# A nanobody against YtkD, swap by swap

Our target was the putative 8-oxo-dGTP diphosphatase YtkD from Jeotgalicoccus, possibly just one domain of it: MKTFTDFEGRRVTLENSYVENTKHVLIIPKFNGQFLLTKHKERGVEFPGGKVDEGESLVEGAQRELYEETGGLVGNLHFVGTYTVHDDEETFSKAAFCCNIERLDELKHYYETHGPMLVDDIDDIADDDKSLLLKDDCIVYLYNEVRENGCQ

Our starting binder was this nanobody: EVQLVESGGGLVEAGGSLRLSCVASGLTSSINALAWFRQVPGQEREFVSHISLSSGSTYYADSVKGRFTISRDNAKNAMYLQMNELKPDDTAVYYCAALPVPLRRSAGIQAVDFWGQGTQVTVSS

Folding the sequences together gives this model.
Amino acid sequence: MKTFTDFEGRRVTLENSYVENTKHVLIIPKFNGQFLLTKHKERGVEFPGGKVDEGESLVEGAQRELYEETGGLVGNLHFVGTYTVHDDEETFSKAAFCCNIERLDELKHYYETHGPMLVDDIDDIADDDKSLLLKDDCIVYLYNEVRENGCQ
Amino acid sequence: EVQLVESGGGLVEAGGSLRLSCVASGLTSSINALAWFRQVPGQEREFVSHISLSSGSTYYADSVKGRFTISRDNAKNAMYLQMNELKPDDTAVYYCAALPVPLRRSAGIQAVDFWGQGTQVTVSS
Repeated sequence: MKTFTDFEGRRVTLENSYVENTKHVLIIPKFNGQFLLTKHKERGVEFPGGKVDEGESLVEGAQRELYEETGGLVGNLHFVGTYTVHDDEETFSKAAFCCNIERLDELKHYYETHGPMLVDDIDDIADDDKSLLLKDDCIVYLYNEVRENGCQ
Repeated sequence: EVQLVESGGGLVEAGGSLRLSCVASGLTSSINALAWFRQVPGQEREFVSHISLSSGSTYYADSVKGRFTISRDNAKNAMYLQMNELKPDDTAVYYCAALPVPLRRSAGIQAVDFWGQGTQVTVSS
């Protein structure tokens, strides 16, 4: 188990197993050797993710959120860990996955985002364009693990 | 080879009911959802409902929620759409579709890998 501190000073823990009652997903997708991000209309550039719907599995939710926000389609997601944000008001967990995208469609609407962004490295993204989530130490740690070890 | 065959369409009076069937054969492991779409001539196909092949979860477009019910019979490789309280606006060709992921919005038409031939539903006033 690894521990981090987020930008608000909250304690974040990362573990290599699923955590009960996890309702959120995060996806670190690759396409043709690049990392696929989304341009959230309010938060900035970040990895795709969101809350799973009632009755939806974590994998199904990840596939859906990835497609809706970027147009990326994938059949196989690889679990990379669960991170938990410990907040006095609400503790919540996100299941993180990586994947190699099989197909990237251009959609008519990306809803809460301006659509996909492909980068060789997240350091190529201007700091002013990055969301706070993309600067989060735990998320950057997960990104670096995928970048260095691949998504298998 | 994936084949999707719809049946059960027809003419019905407003307020009536119909049950559509889709027999799906040859589904590959890359297909994880079955869905119903509908099309009025001159318009794009519109998402109606889907069912996940892995979890059994269901989802409905707002225009049909509460009136339509999607279900599946694994033993028969069949998907059904029970349509109740039909309105003239429900008049369309209904298509069975096979998708790699269980999408929950109409934006998913591009993700459809296989389409059926369609079955006509006509709701008279």

The site comprised a helical stretch of the target, from Glu60 to Glu68, and loops carrying Asp53, Glu56, Leu73 and residues from Arg103 to Tyr111. Numbering runs sequentially along each chain, without an antibody scheme. All structures and outcomes here were predicted by computer, and real binding may differ.

## CDR2 and CDR3 along the helix and loops

We began with binder serine 55 to alanine, in CDR2. Computed against the parent sequence, the best design so far, this was flat for binding, so the parent stayed. Serine had hydrogen-bonded to target Glu60, which alanine only grazed. That bond seemed dispensable, perhaps because binder Ser52 also offered one.

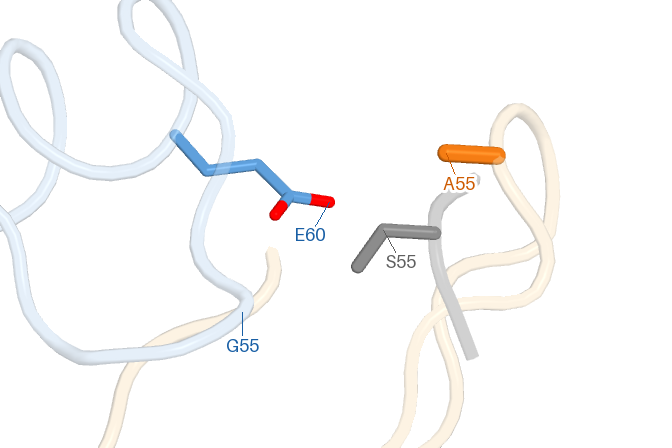
Serine 55 to alanine, with the old side chain gray, the new one orange, and target Gly55 and Glu60 blue. Throughout, dashed lines are the polar contacts of just the one model drawn; a bond that most other predictions lack is treated as absent in the text.

Under alanine 107 to phenylalanine, in CDR3, predicted binding was essentially unaffected, and the parent stayed. Alanine had rested against target Tyr111, while the ring also reached Tyr67, Glu68 and Leu107. The extra contact brought no evident benefit.

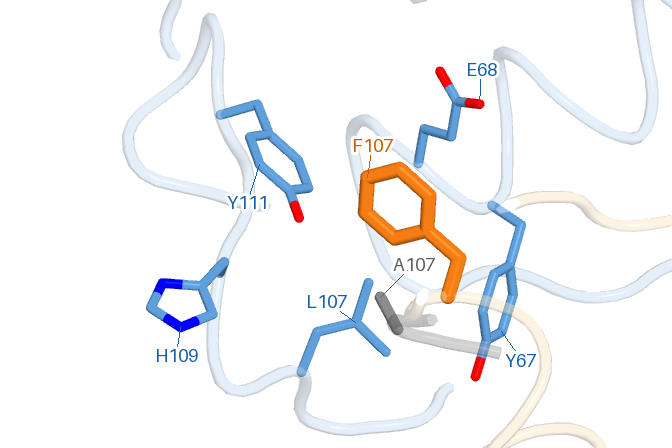
Alanine 107 to phenylalanine, among target Tyr67, Glu68, Leu107 and Tyr111.

With serine 106 to glutamate, modelled affinity moved sharply upward, and this candidate became the parent. Serine had no stable partner, and glutamate only brushed target His109 and Tyr111. Binder Ala107 gained packing against target Tyr67, while binder Arg104 lost packing against Asp53. These modest shifts did not explain so large a gain.

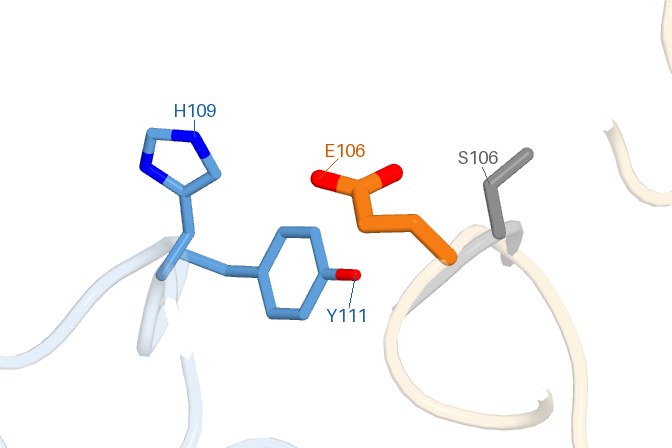
Serine 106 to glutamate, near target His109 and Tyr111.

Next came arginine 105 to tyrosine, which computed as strongly negative for binding and was dropped. Arginine had formed a salt bridge with target Glu68 and lain against Tyr111. With tyrosine, the nanobody could not be placed reliably, suggesting that a neutral ring was no substitute for the charge.

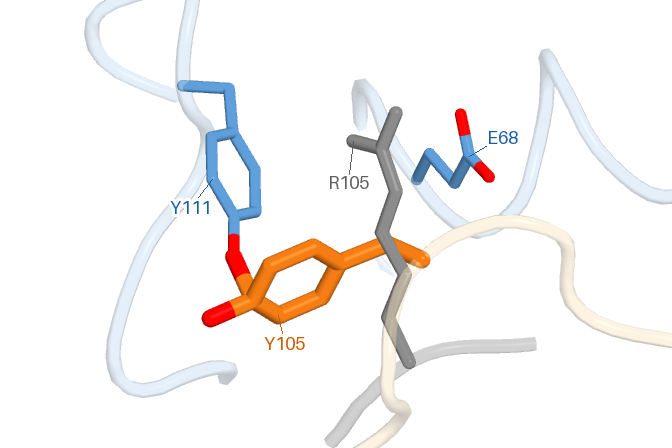
Arginine 105 to tyrosine, with target Glu68 and Tyr111.

Under valine 101 to isoleucine together with aspartate 113 to leucine, predicted binding was better, and both were carried forward. Valine had touched target Gln63, and the longer isoleucine also reached hydrophobic Leu73. Position 113 only skimmed target Arg103, before and after. Better packing was a plausible cause, but neither swap could be credited alone.

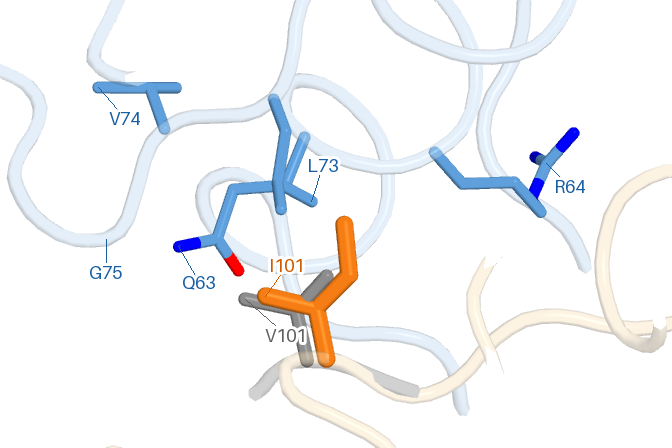
Valine 101 to isoleucine, near target Gln63 and Leu73.

With arginine 105 to isoleucine, expected affinity moved downward, and arginine stayed. Isoleucine held neither target Glu68 nor Tyr111. Binder Gln110 gained a backbone hydrogen bond to target Arg103, but binder Leu103 and Ala107 lost packing against Arg64 and Tyr111, respectively. Both neutral replacements thus pointed to a need for arginine's charge and reach.

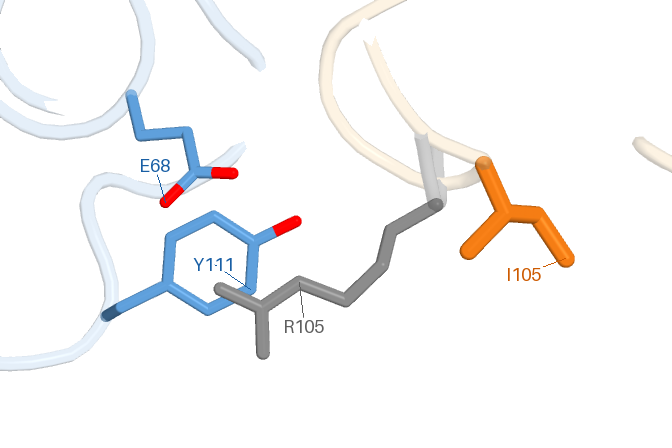
Arginine 105 to isoleucine, with target Glu68 and Tyr111.

Back in CDR2, serine 55 to lysine computed as strongly negative for binding and was discarded. Lysine gave up the hydrogen bond to target Glu60 and lay against target Ser57 without forming a salt bridge. Since alanine had been tolerated, the long, charged side chain was a likelier cause than the missing bond.

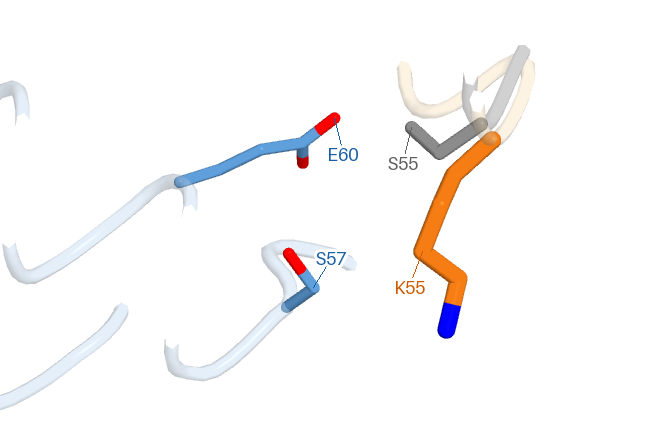
Serine 55 to lysine, beside target Ser57 and Glu60.

## CDR3 and its flanks

Under glycine 108 to alanine, modelled binding was better, giving us a new parent. Neither residue had a lasting contact with the target, and binder Ala111 actually lost packing against target Tyr67. Alanine restricts the backbone more than glycine and may have steadied the loop, though the contacts could not show that.

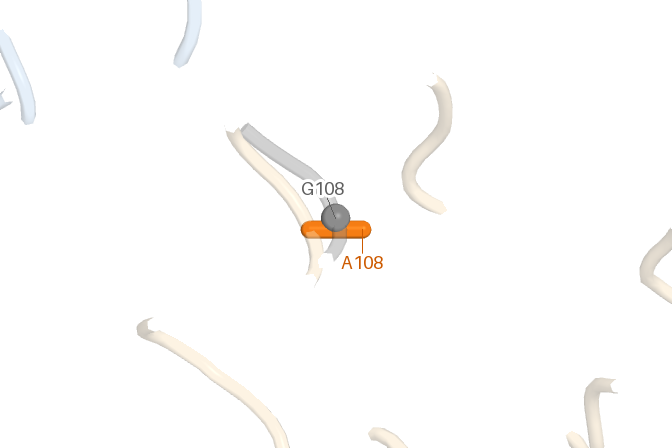
Glycine 108 to alanine, with no target residue close enough to draw.

With glutamine 110 to arginine, predicted affinity hardly moved, and glutamine stayed. It had made backbone hydrogen bonds involving target Arg103 and Glu106 and leaned on Leu107. Arginine kept the Leu107 contact and traded those bonds for a salt bridge to target Asp105, while binder Ala111 regained Tyr67. It also brought positive charge near target Arg103, so gains and costs may have cancelled.

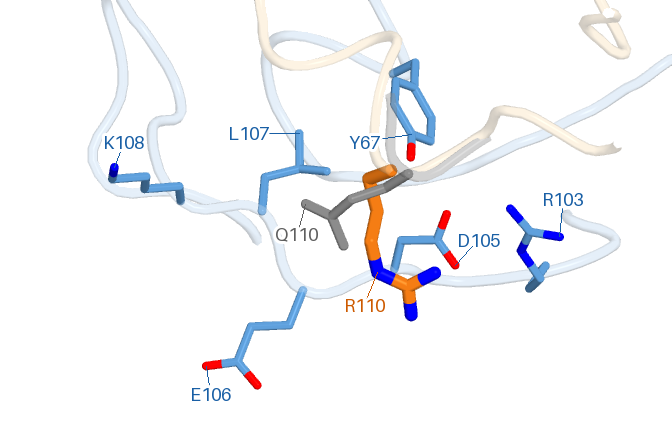
Glutamine 110 to arginine, among target Arg103, Asp105, Glu106 and Leu107.

Serine 54 to histidine in CDR2, paired with alanine 111 to aspartate in CDR3, computed as strongly negative for binding, and neither was kept. Serine had lightly touched target Glu60, and alanine Tyr67 and Arg103. The nanobody now docked differently, with histidine grazing target Lys39 and Asp129 and aspartate finding no regular partner. We could not tell which swap was responsible.

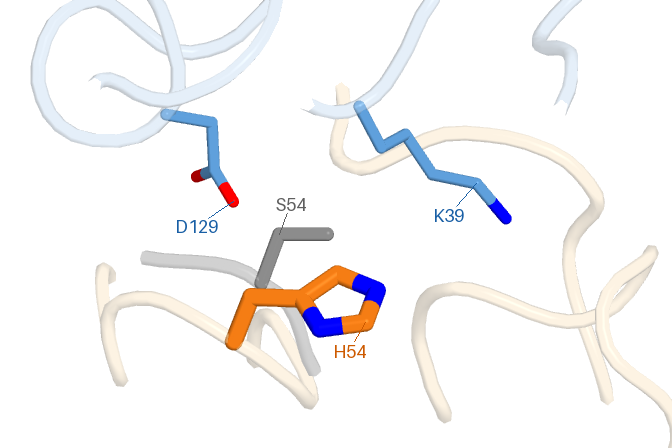
Serine 54 to histidine, near target Lys39 and Asp129, with the old binder laid onto the new pose.

## The middle of CDR3

Under arginine 104 to leucine plus arginine 105 to tyrosine, predicted binding was far worse, and the parent stood. Arg104 had formed salt bridges with target Asp53 and Glu56, and Arg105 with Glu68. Without them, no dependable binding arrangement emerged. Tyrosine alone had already had that effect, so this said little about leucine.

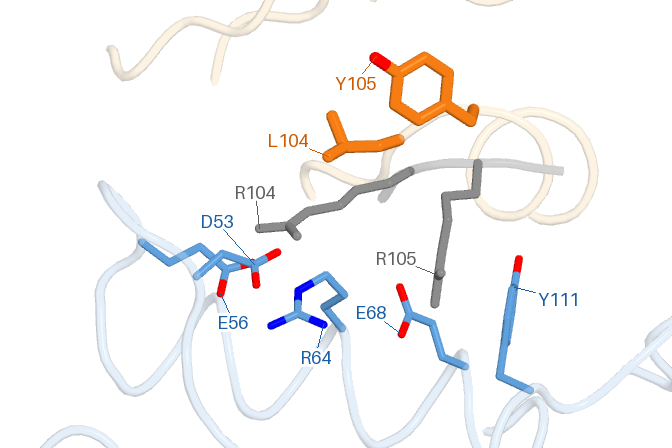
Arginine 104 to leucine and arginine 105 to tyrosine, with target Asp53, Glu56, Arg64, Glu68 and Tyr111.

With glutamate 106 to leucine, modelled affinity moved downward, and glutamate stayed. In this parent, it formed a salt bridge with target Lys108. Leucine settled against target Tyr111 instead, and although binder Ala111 regained Tyr67, binder Arg105 and Ala107 lost their hold on Tyr111, including Ala107's backbone hydrogen bond. Glutamate's advantage over both serine and leucine suggested that negative charge suited this spot.

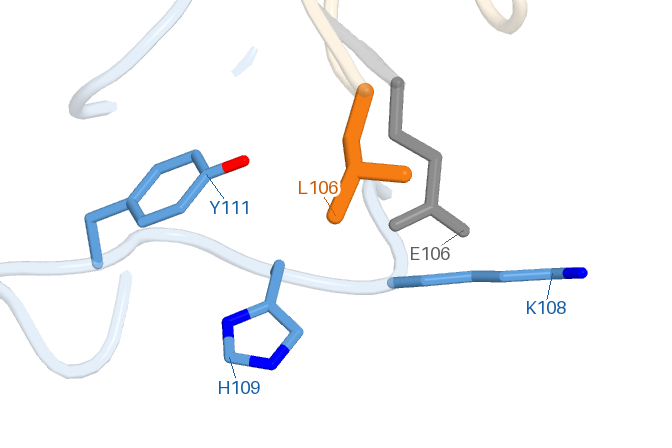
Glutamate 106 to leucine, near target Lys108, His109 and Tyr111.

Arginine 104 to asparagine computed as strongly negative for binding and was set aside. Arginine had bridged to target Asp53 and Glu56 while lying against Arg64, despite their like charges. Short, neutral asparagine made only glancing contacts, and binder Arg105 now sat near Arg64's charge. Binder Ala111 regained Tyr67, but that apparently could not make up for the lost salt bridges.

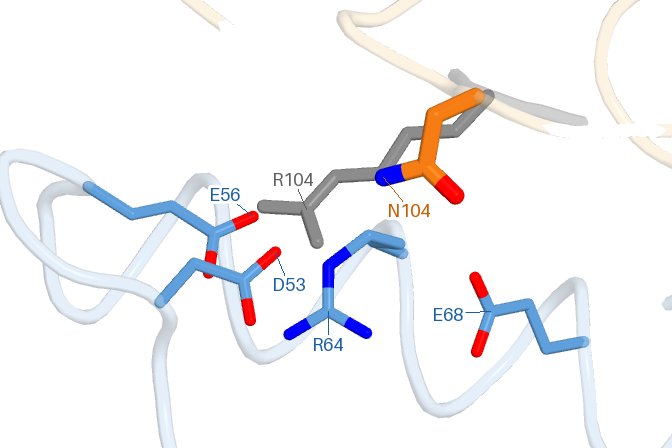
Arginine 104 to asparagine, among target Asp53, Glu56, Arg64 and Glu68.

Under proline 102 to arginine, expected binding was far worse, so proline stayed. Proline had sat against target Glu60. Arginine kept that contact and formed salt bridges with Asp53 and Glu56, but approached positive Arg64. Binder Arg104 exchanged Glu56 for Glu68, and binder Ser57 lost its hydrogen bond to Glu60. The arginines probably competed, and proline's rigidity may also have been missed.

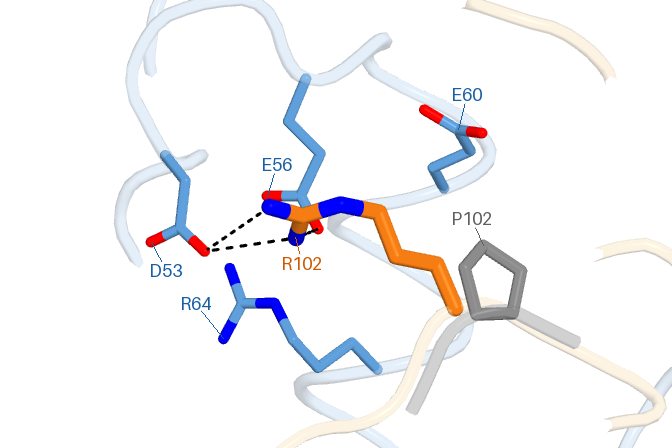
Proline 102 to arginine, among target Asp53, Glu56, Glu60 and Arg64.

With isoleucine 101 to threonine, predicted affinity stayed about level, and isoleucine was retained. Threonine gave up target Leu73 but kept touching Gln63 and added a hydrogen bond to it. The polar contact seemed a fair exchange for the hydrophobic one.

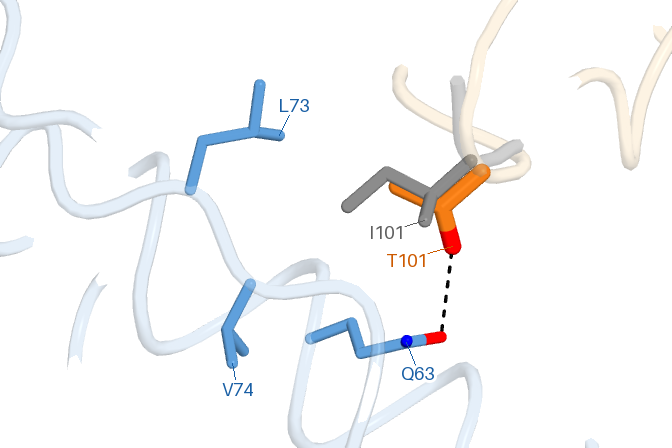
Isoleucine 101 to threonine, beside target Gln63 and Leu73.

Leucine 103 to arginine computed as strongly negative for binding and was dropped. Leucine had nestled against target Arg64 and Tyr67. With arginine, the nanobody took another pose, in which the new residue only brushed target Asp124 and Ala126. A positive charge was probably unwelcome in a hydrophobic contact beside Arg64.

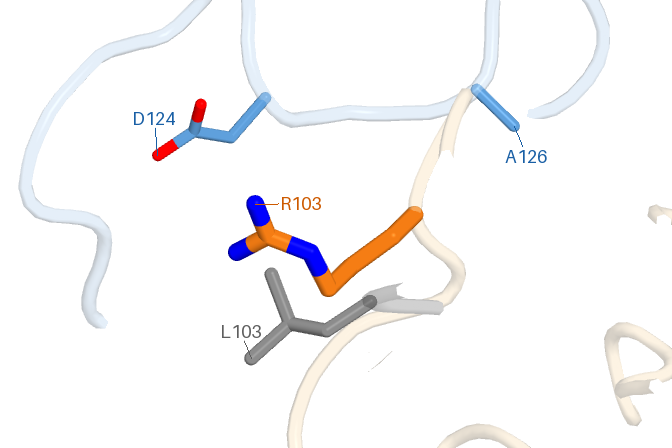
Leucine 103 to arginine, near target Asp124 and Ala126, with the old binder laid onto the new pose.

## The whole interface

The best design combined valine 101 to isoleucine, serine 106 to glutamate, glycine 108 to alanine and aspartate 113 to leucine. It was predicted to bind far better than the start, with a confidently modelled interface.

Its sequence was: EVQLVESGGGLVEAGGSLRLSCVASGLTSSINALAWFRQVPGQEREFVSHISLSSGSTYYADSVKGRFTISRDNAKNAMYLQMNELKPDDTAVYYCAALPIPLRREAAIQAVLFWGQGTQVTVSS

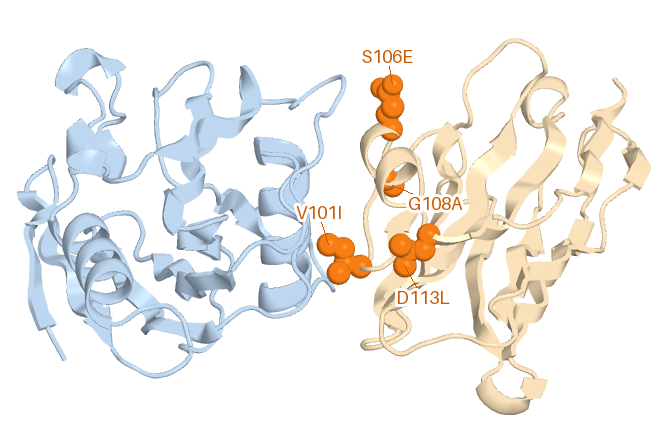
The final complex, with the target pale blue, the binder pale orange, and side chains that differ from the start as orange spheres.

So what did this target want? The predictions favored a precise charge pattern in CDR3: Arg104 facing target Asp53 and Glu56, Arg105 facing Glu68, and Glu106 facing Lys108. They also favored binder Pro102 against target Glu60, hydrophobic Leu103 against Arg64 and Tyr67, and alanine over glycine at 108. Binder position 101 accepted isoleucine or threonine beside target Gln63, and alanine sufficed at 107. In CDR2, serines hydrogen-bonded to target Glu60, and position 55 appeared to need a small side chain.

The predictions argued against neutral replacements at binder positions 104 to 106, and against added positive charge at 55, 102 or 103. Even beside an acidic patch, a new salt bridge was no guarantee of a gain when it disturbed the pairings already there.